Scientist: The target is a CoA-binding domain-containing protein from Chloroflexota: MSKIKELVETPHTFAVVGVSQDKSKYGYELFEVLTKHGHTVMPVNPKYNNIEDCACYPSLAALPKVPDAVISAISPAAAEQLAETCADLHMPVLWMPPGTDSAEAIEVCKQKNLHAIYDICPVFVLKLPRERWTELP

The starting nanobody, numbered sequentially along its chain, is: QVQLVESGGGLVQAGGSLRLSCAASGSILRSFDMGWYRQAPGKQRELVAAIIGESLTYYADSVKGRFTLSRDNAKNTVYLQMNSLKPEDTAVYYCNVFYGEYYWGQGTQVTVSS

Modelled complex:
Amino acid sequence: MSKIKELVETPHTFAVVGVSQDKSKYGYELFEVLTKHGHTVMPVNPKYNNIEDCACYPSLAALPKVPDAVISAISPAAAEQLAETCADLHMPVLWMPPGTDSAEAIEVCKQKNLHAIYDICPVFVLKLPRERWTELP
Amino acid sequence: QVQLVESGGGLVQAGGSLRLSCAASGSILRSFDMGWYRQAPGKQRELVAAIIGESLTYYADSVKGRFTLSRDNAKNTVYLQMNSLKPEDTAVYYCNVFYGEYYWGQGTQVTVSS
Repeated sequence: MSKIKELVETPHTFAVVGVSQDKSKYGYELFEVLTKHGHTVMPVNPKYNNIEDCACYPSLAALPKVPDAVISAISPAAAEQLAETCADLHMPVLWMPPGTDSAEAIEVCKQKNLHAIYDICPVFVLKLPRERWTELP
Repeated sequence: QVQLVESGGGLVQAGGSLRLSCAASGSILRSFDMGWYRQAPGKQRELVAAIIGESLTYYADSVKGRFTLSRDNAKNTVYLQMNSLKPEDTAVYYCNVFYGEYYWGQGTQVTVSS
């Protein structure tokens, strides 16, 4: 079973780095779509104390538990450091949707044995009809 | 930051073919994900076909076998080849691209006459 299929088929816990209170932004949509599909989201953004009624954490280190995956909604310029931080905190998976990854970040994941998912947007995956999830890589 | 140019719509008789294009330009440094959606009058917008990642393609059951996606990465362009068109394929077709954020095209009309 693919890691993507595993993560989306049943309820999981995700930390989303870069969640915004701005409903027009990807970070908010990611928070919203994951929640609507029955997943638990721990938003991470030092600018906010809450996203809607959900506590928002200032850093990955401040999370109350290790998530099943960390998803990036921040710029690729920050991706290498995010990967280093995830590796240092022993995060199991780092998911970098298109436009949030970098070659440097992917290399950090390889060197540190951090499972990386990239070039696939989790929102696109979650919007597919559920019966199509058997086609996920 | 990303701009989309959709083209290729038009009027065609049932059984005919059209090829839609969605060209993405702007600050794209790597791959992007995309989907073609359509919205017929009085109906909700529906996902018709998508390319996700390098190789995952999706087709709605109503178009599978008749529609084919292809991608030209050098031009950041995705094509939807629509063969064996039916009157029920009549809709405005929209390109949706994800690259850091979502981008939507303005839509291109496809009209299939019986």

Where do they meet?

Colleague: At target helices bearing Tyr26, Val123, Phe124 and Arg132, and loops bearing Pro98, Asp101, Asp119 and Cys121. Every structure and outcome here is computed, not measured. Each candidate is compared with the template, the best design so far.

Scientist: Binder Phe32, in CDR1, grazes target Pro98. Does F32M make a worse binder?

Colleague: No, predicted binding is about the same. Met32 finds no steady contact, so this position seems to contribute little. The template stays.

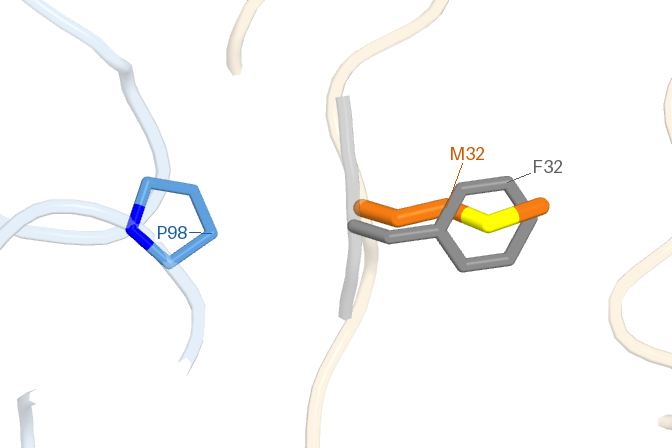
F32M near target Pro98, with old side chains gray, new ones orange and target residues blue. The close-ups each come from a single predicted structure, whose polar contacts are dashed; some don't hold up in repeat predictions, and the text doesn't count them.

Scientist: In CDR2, Tyr59's backbone hydrogen-bonds to target Arg132; in CDR3, Tyr102 rests against target Tyr26, Glu29, Val123 and Phe124. Is binding diminished with Y59L+Y102F?

Colleague: No, it is predicted to be greatly enhanced, and this becomes the template. Both positions keep their contacts, which leaves the gain unexplained. Shedding a hydroxyl may suit the largely nonpolar patch around Phe102, but neither substitution is isolated.

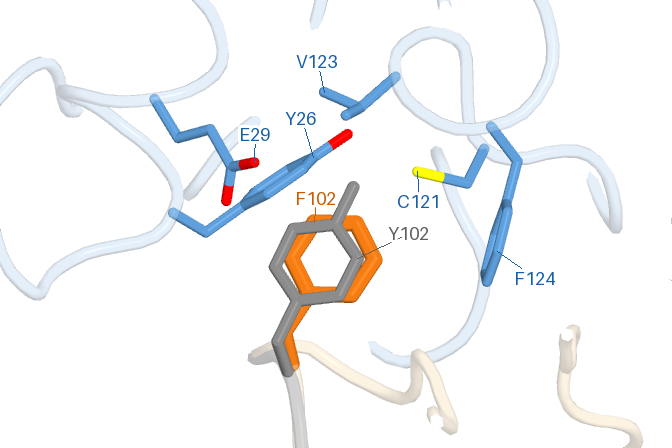
Y102F among target Tyr26, Glu29, Val123 and Phe124.

Scientist: Binder Ser31 hydrogen-bonds to target Asp119, and CDR3's Phe98 nestles among target Tyr26, Pro97, Pro98, Cys121 and Phe124. How does S31L+F98Y compare?

Colleague: It probably underperforms the template. Tyr98 adds a hydrogen bond to target Pro98's backbone, but Leu31 loses its partner, and salt bridges to target Asp101 and Arg132 disappear. Those polar losses may outweigh the addition.

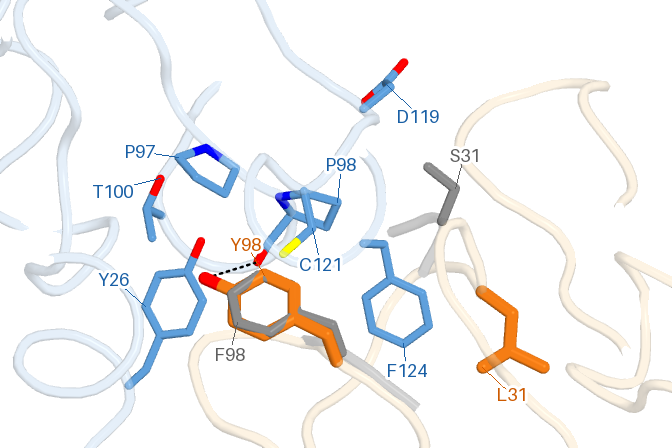
S31L+F98Y with target Tyr26, Pro98, Asp119 and Phe124.

Scientist: In CDR1, Asp33 hydrogen-bonds to target Cys121's backbone and touches target Phe124, which binder Gly35 only brushes. Does D33W+G35F strengthen the hold?

Colleague: No, predicted binding gets much weaker. Both rings reach target Phe124, and Trp33 spreads over neighboring hydrophobic residues, but the backbone bond goes, along with polar contacts from binder Arg30 and Ser31. The bulk may displace the loop.

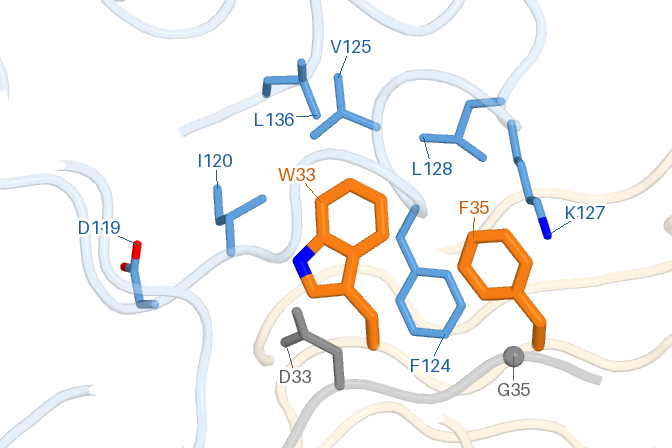
D33W+G35F beside target Ile120, Phe124 and Leu128.

Scientist: Is the binder worse with D33N alone, at that same contact with target Cys121?

Colleague: No, it is expected to bind about as well, and the template stays. Asn33 keeps the bond and adds one to target Asp119's backbone. Hydrogen bonding seems to matter more here than charge.

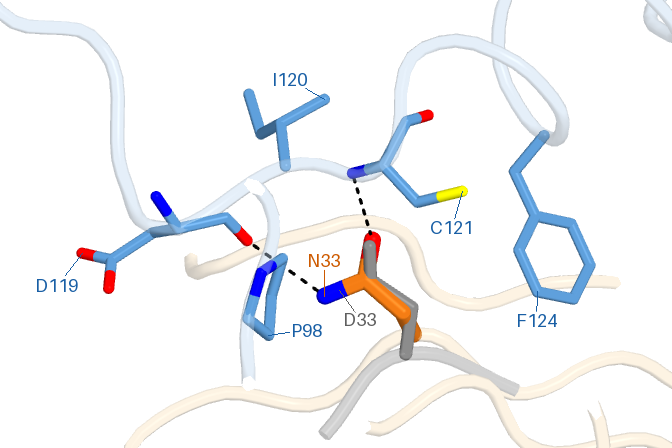
D33N with target Asp119, Cys121 and Phe124.

Scientist: CDR2's Leu56 leans on target Glu135. Does L56V diminish binding?

Colleague: No, predicted binding is undiminished, though no better, so Leu56 stays. Valine touches target Pro137 instead, apparently an even trade.

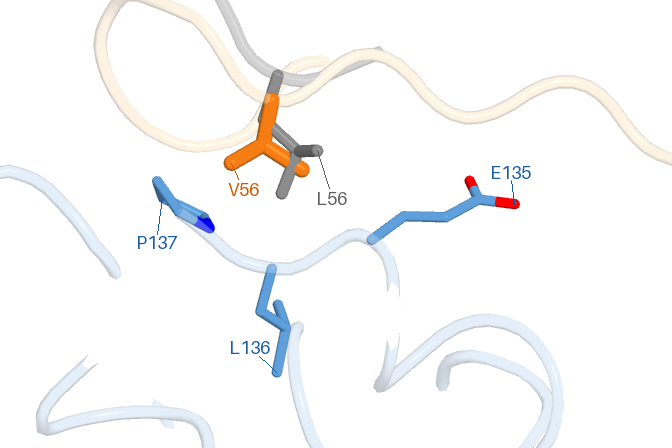
L56V near target Glu135, Leu136 and Pro137.

Scientist: In CDR2, Gly53 bonds backbone to backbone with target Asp119, and Tyr58 lies against target Leu128, Pro129 and Arg132. How does G53E+Y58R fare?

Colleague: It probably falls far short of the template, and no reliable binding arrangement emerges. Each substitution could bring like charges together, at target Asp119 and Arg132 respectively, but that is inference.

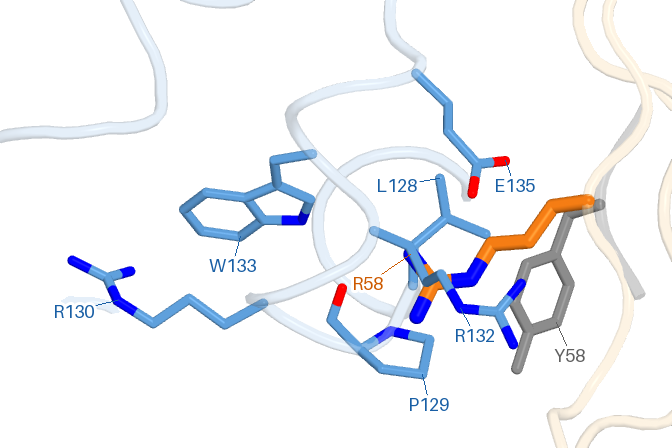
Y58R, laid onto the earlier design's pose, near target Leu128, Pro129 and Arg132.

Scientist: Binder Asp33 bonds to target Cys121, while CDR3's Tyr99 covers target Pro98 and Gly99. Does D33I+Y99N tighten binding?

Colleague: No, the modelled hold is far weaker. Ile33 makes nonpolar contacts but has no side-chain hydrogen bond to offer, and Asn99 hardly reaches the loop tyrosine covered. Either loss could be responsible.

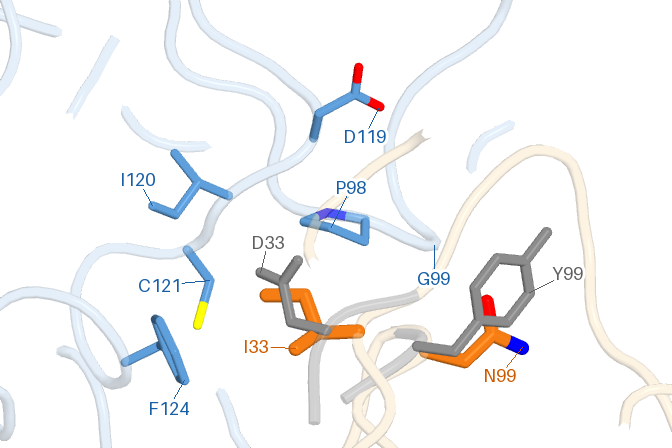
D33I+Y99N with target Pro98, Gly99, Cys121 and Phe124.

Scientist: CDR2's Glu54 sits near the like charge of target Asp119. Is D33N+E54Y, which also alters the Cys121 contact, a worse binder?

Colleague: No, it is predicted to be about equal. Asn33 bonds as before, and Tyr54 hydrogen-bonds to target Asp119. Relieving the apparent repulsion brings no evident gain, so the template stays.

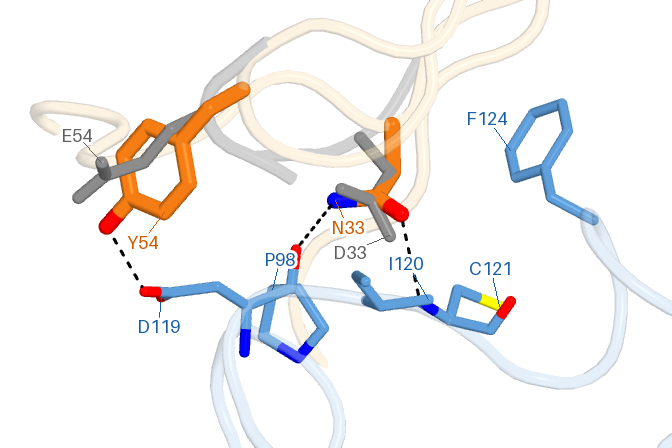
D33N+E54Y beside target Asp119, Ile120 and Cys121.

Scientist: CDR2's Ile52 contacts target Ile120, Phe124 and Leu128. Is binding diminished by I52L?

Colleague: No, the prediction is enhanced binding, making this the template. Leu52 trades target Leu128 for Val125, and binder Phe102 now reaches target Cys121. Branching farther from the backbone may fit this hydrophobic patch better.

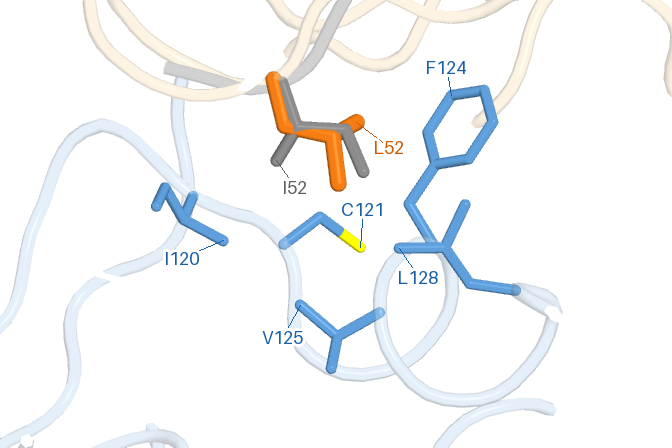
I52L among target Ile120, Phe124, Val125 and Leu128.

Scientist: Binder Leu59 has its backbone bond to target Arg132, and Phe98 sits between target Tyr26 and the prolines. How do you rate L59W+F98I?

Colleague: It probably does far worse than the template. Trp59 loses the bond, and Ile98 no longer reaches target Pro97 or Pro98. Aromatic rings pack well against proline, so that loss may matter, though the two effects are inseparable.

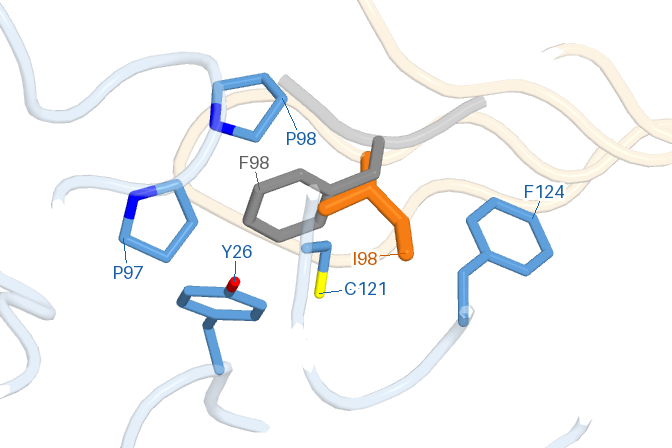
F98I with target Tyr26, Pro97, Pro98 and Phe124.

Scientist: Binder Leu52 meets target Ile120, Phe124 and Val125; Tyr99 meets target Pro98 and Gly99. Does L52W+Y99I strengthen binding?

Colleague: No, predicted binding drops sharply, with no trustworthy placement on the target. Tryptophan may overfill leucine's space, and isoleucine may cover the loop poorly.

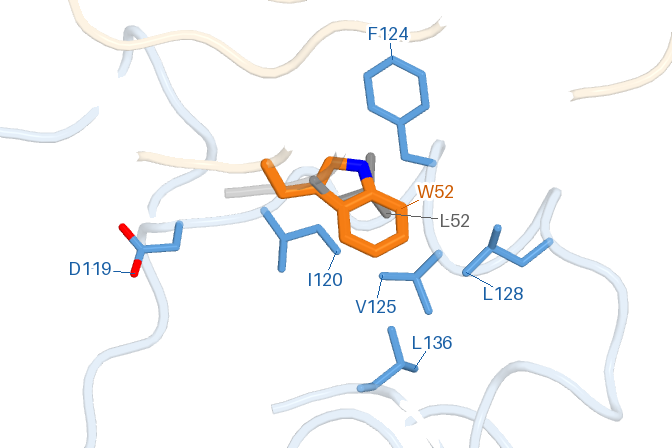
L52W near target Ile120, Phe124 and Val125.

Scientist: Binder Asp33 now touches target Pro98 as well as Phe124, still bonding to Cys121. Does D33L make a worse binder?

Colleague: Yes, far worse in the prediction. Leu33 touches all three plus target Ile120, but the hydrogen bond vanishes, as does binder Gly53's to target Asp119. This lone substitution suggests that nonpolar contact cannot compensate for leaving a backbone group unpaired.

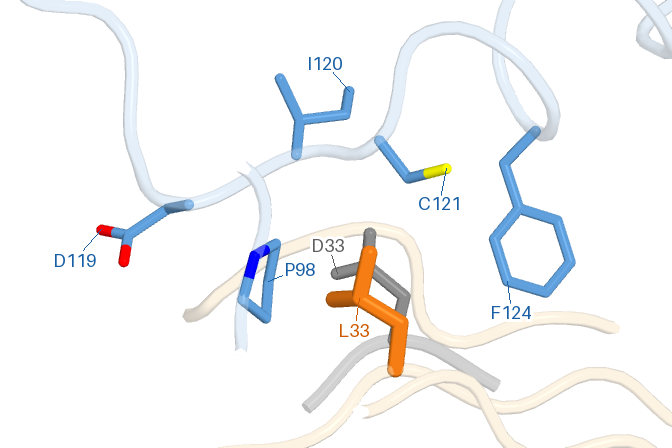
D33L with target Pro98, Ile120, Cys121 and Phe124.

Scientist: CDR2's Thr57 skims target Glu135. Is binding diminished with D33V+T57H, again replacing Cys121's partner?

Colleague: Yes, severely, as modelled. His57 remains marginal, while Val33 forfeits the hydrogen bond and binder Gly53 loses its own. The resemblance to D33L points toward valine.

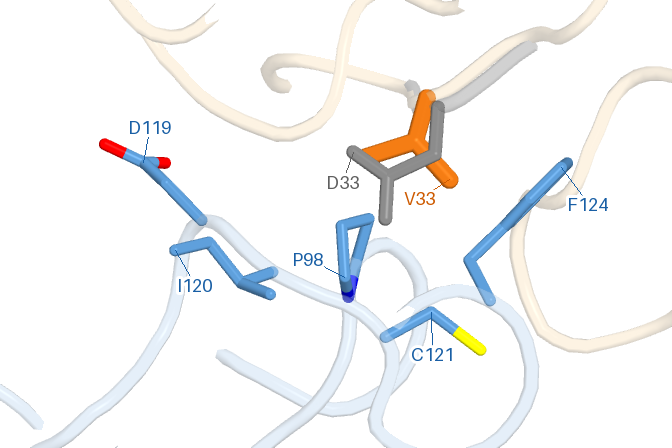
D33V near target Pro98, Cys121 and Phe124.

Scientist: Binder Phe98 and Phe102 both contact target Tyr26, Cys121 and Phe124. How does F98W+F102V compare?

Colleague: It probably underperforms badly, and no dependable complex is predicted. Enlarging one ring while removing its neighbor may spoil their joint fit.

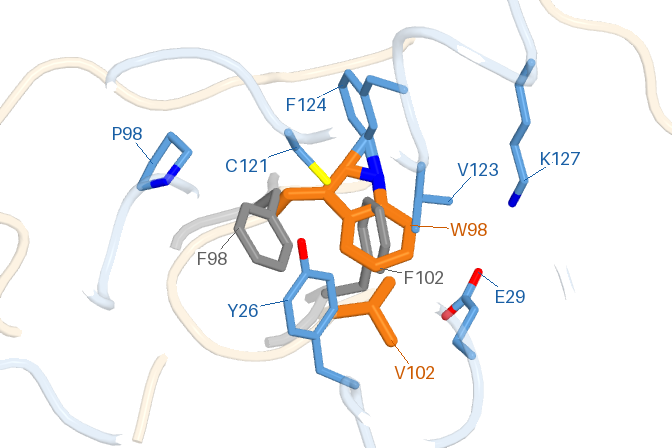
F98W+F102V among target Tyr26, Cys121, Val123 and Phe124.

Scientist: CDR1's Met34 scarcely meets target Phe124, and binder Leu56 now touches target Leu128, Glu135 and Leu136. Does M34N+L56V strengthen the hold?

Colleague: Yes, predicted binding strengthens, and this becomes the template. Val56 rests on target Leu136 and Pro137, while Asn34 stays marginal. L56V alone was neutral on an earlier template, so M34N or the changed surroundings may contribute; the contacts don't settle it.

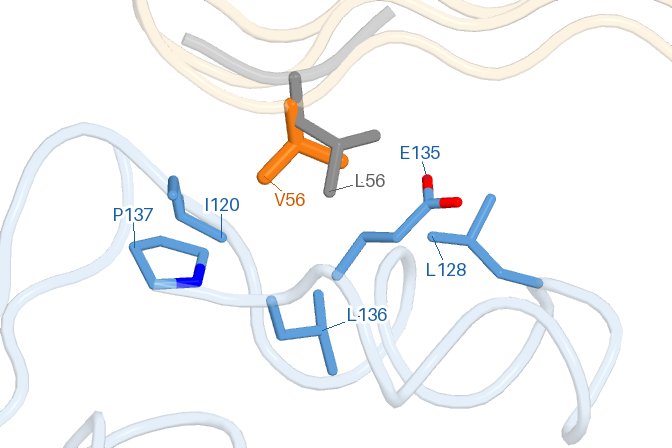
L56V beside target Leu128, Leu136 and Pro137.

Scientist: CDR1's Arg30 forms a salt bridge with target Asp101, and binder Tyr58 still lies on target Leu128, Pro129 and Arg132. Is R30Y+Y58E a worse binder?

Colleague: Yes, it is predicted to be much worse, with no credible docked structure. The salt bridge becomes impossible and a packing ring is gone. Neither charge fares well at binder position 58, hinting that the ring matters, though both come with another substitution.

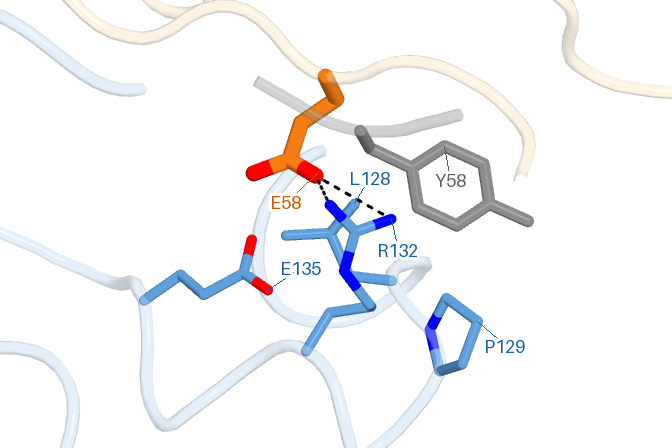
Y58E near target Leu128, Pro129 and Arg132.

Scientist: Which design comes out best overall?

Colleague: The one carrying M34N+I52L+L56V+Y59L+Y102F, with a confidently modelled interface and far better predicted binding than the start: QVQLVESGGGLVQAGGSLRLSCAASGSILRSFDNGWYRQAPGKQRELVAAILGESVTYLADSVKGRFTLSRDNAKNTVYLQMNSLKPEDTAVYYCNVFYGEFYWGQGTQVTVSS

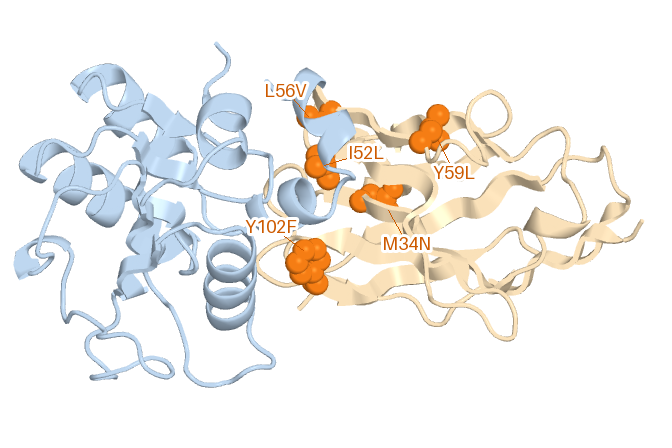
The final complex, with the target pale blue, the binder pale orange and side chains that differ from the start as orange spheres.

Scientist: So what does this target want from a binder?

Colleague: The predictions favor nonpolar packing secured by specific polar contacts. Binder position 33 needs a small polar partner, aspartate or asparagine, for target Cys121's backbone. At 52, leucine suits target Ile120, Phe124 and Val125.

With less certainty, because these substitutions come in pairs, they favor phenylalanines at binder 98 and 102 around target Tyr26, and tyrosines at 58 and 99 against target Pro129 and Pro98. They also favor keeping Arg30 for target Asp101, and Ser31 and Gly53 for target Asp119. The best design has leucine at 59, asparagine at 34 and valine at 56, though their individual value is unresolved, while 32 and 54 appear tolerant.

Avoid hydrophobic side chains at 33, and be wary of charge at 58 or tryptophan in the closely packed positions. Extra contact does not appear to repay a lost backbone hydrogen bond.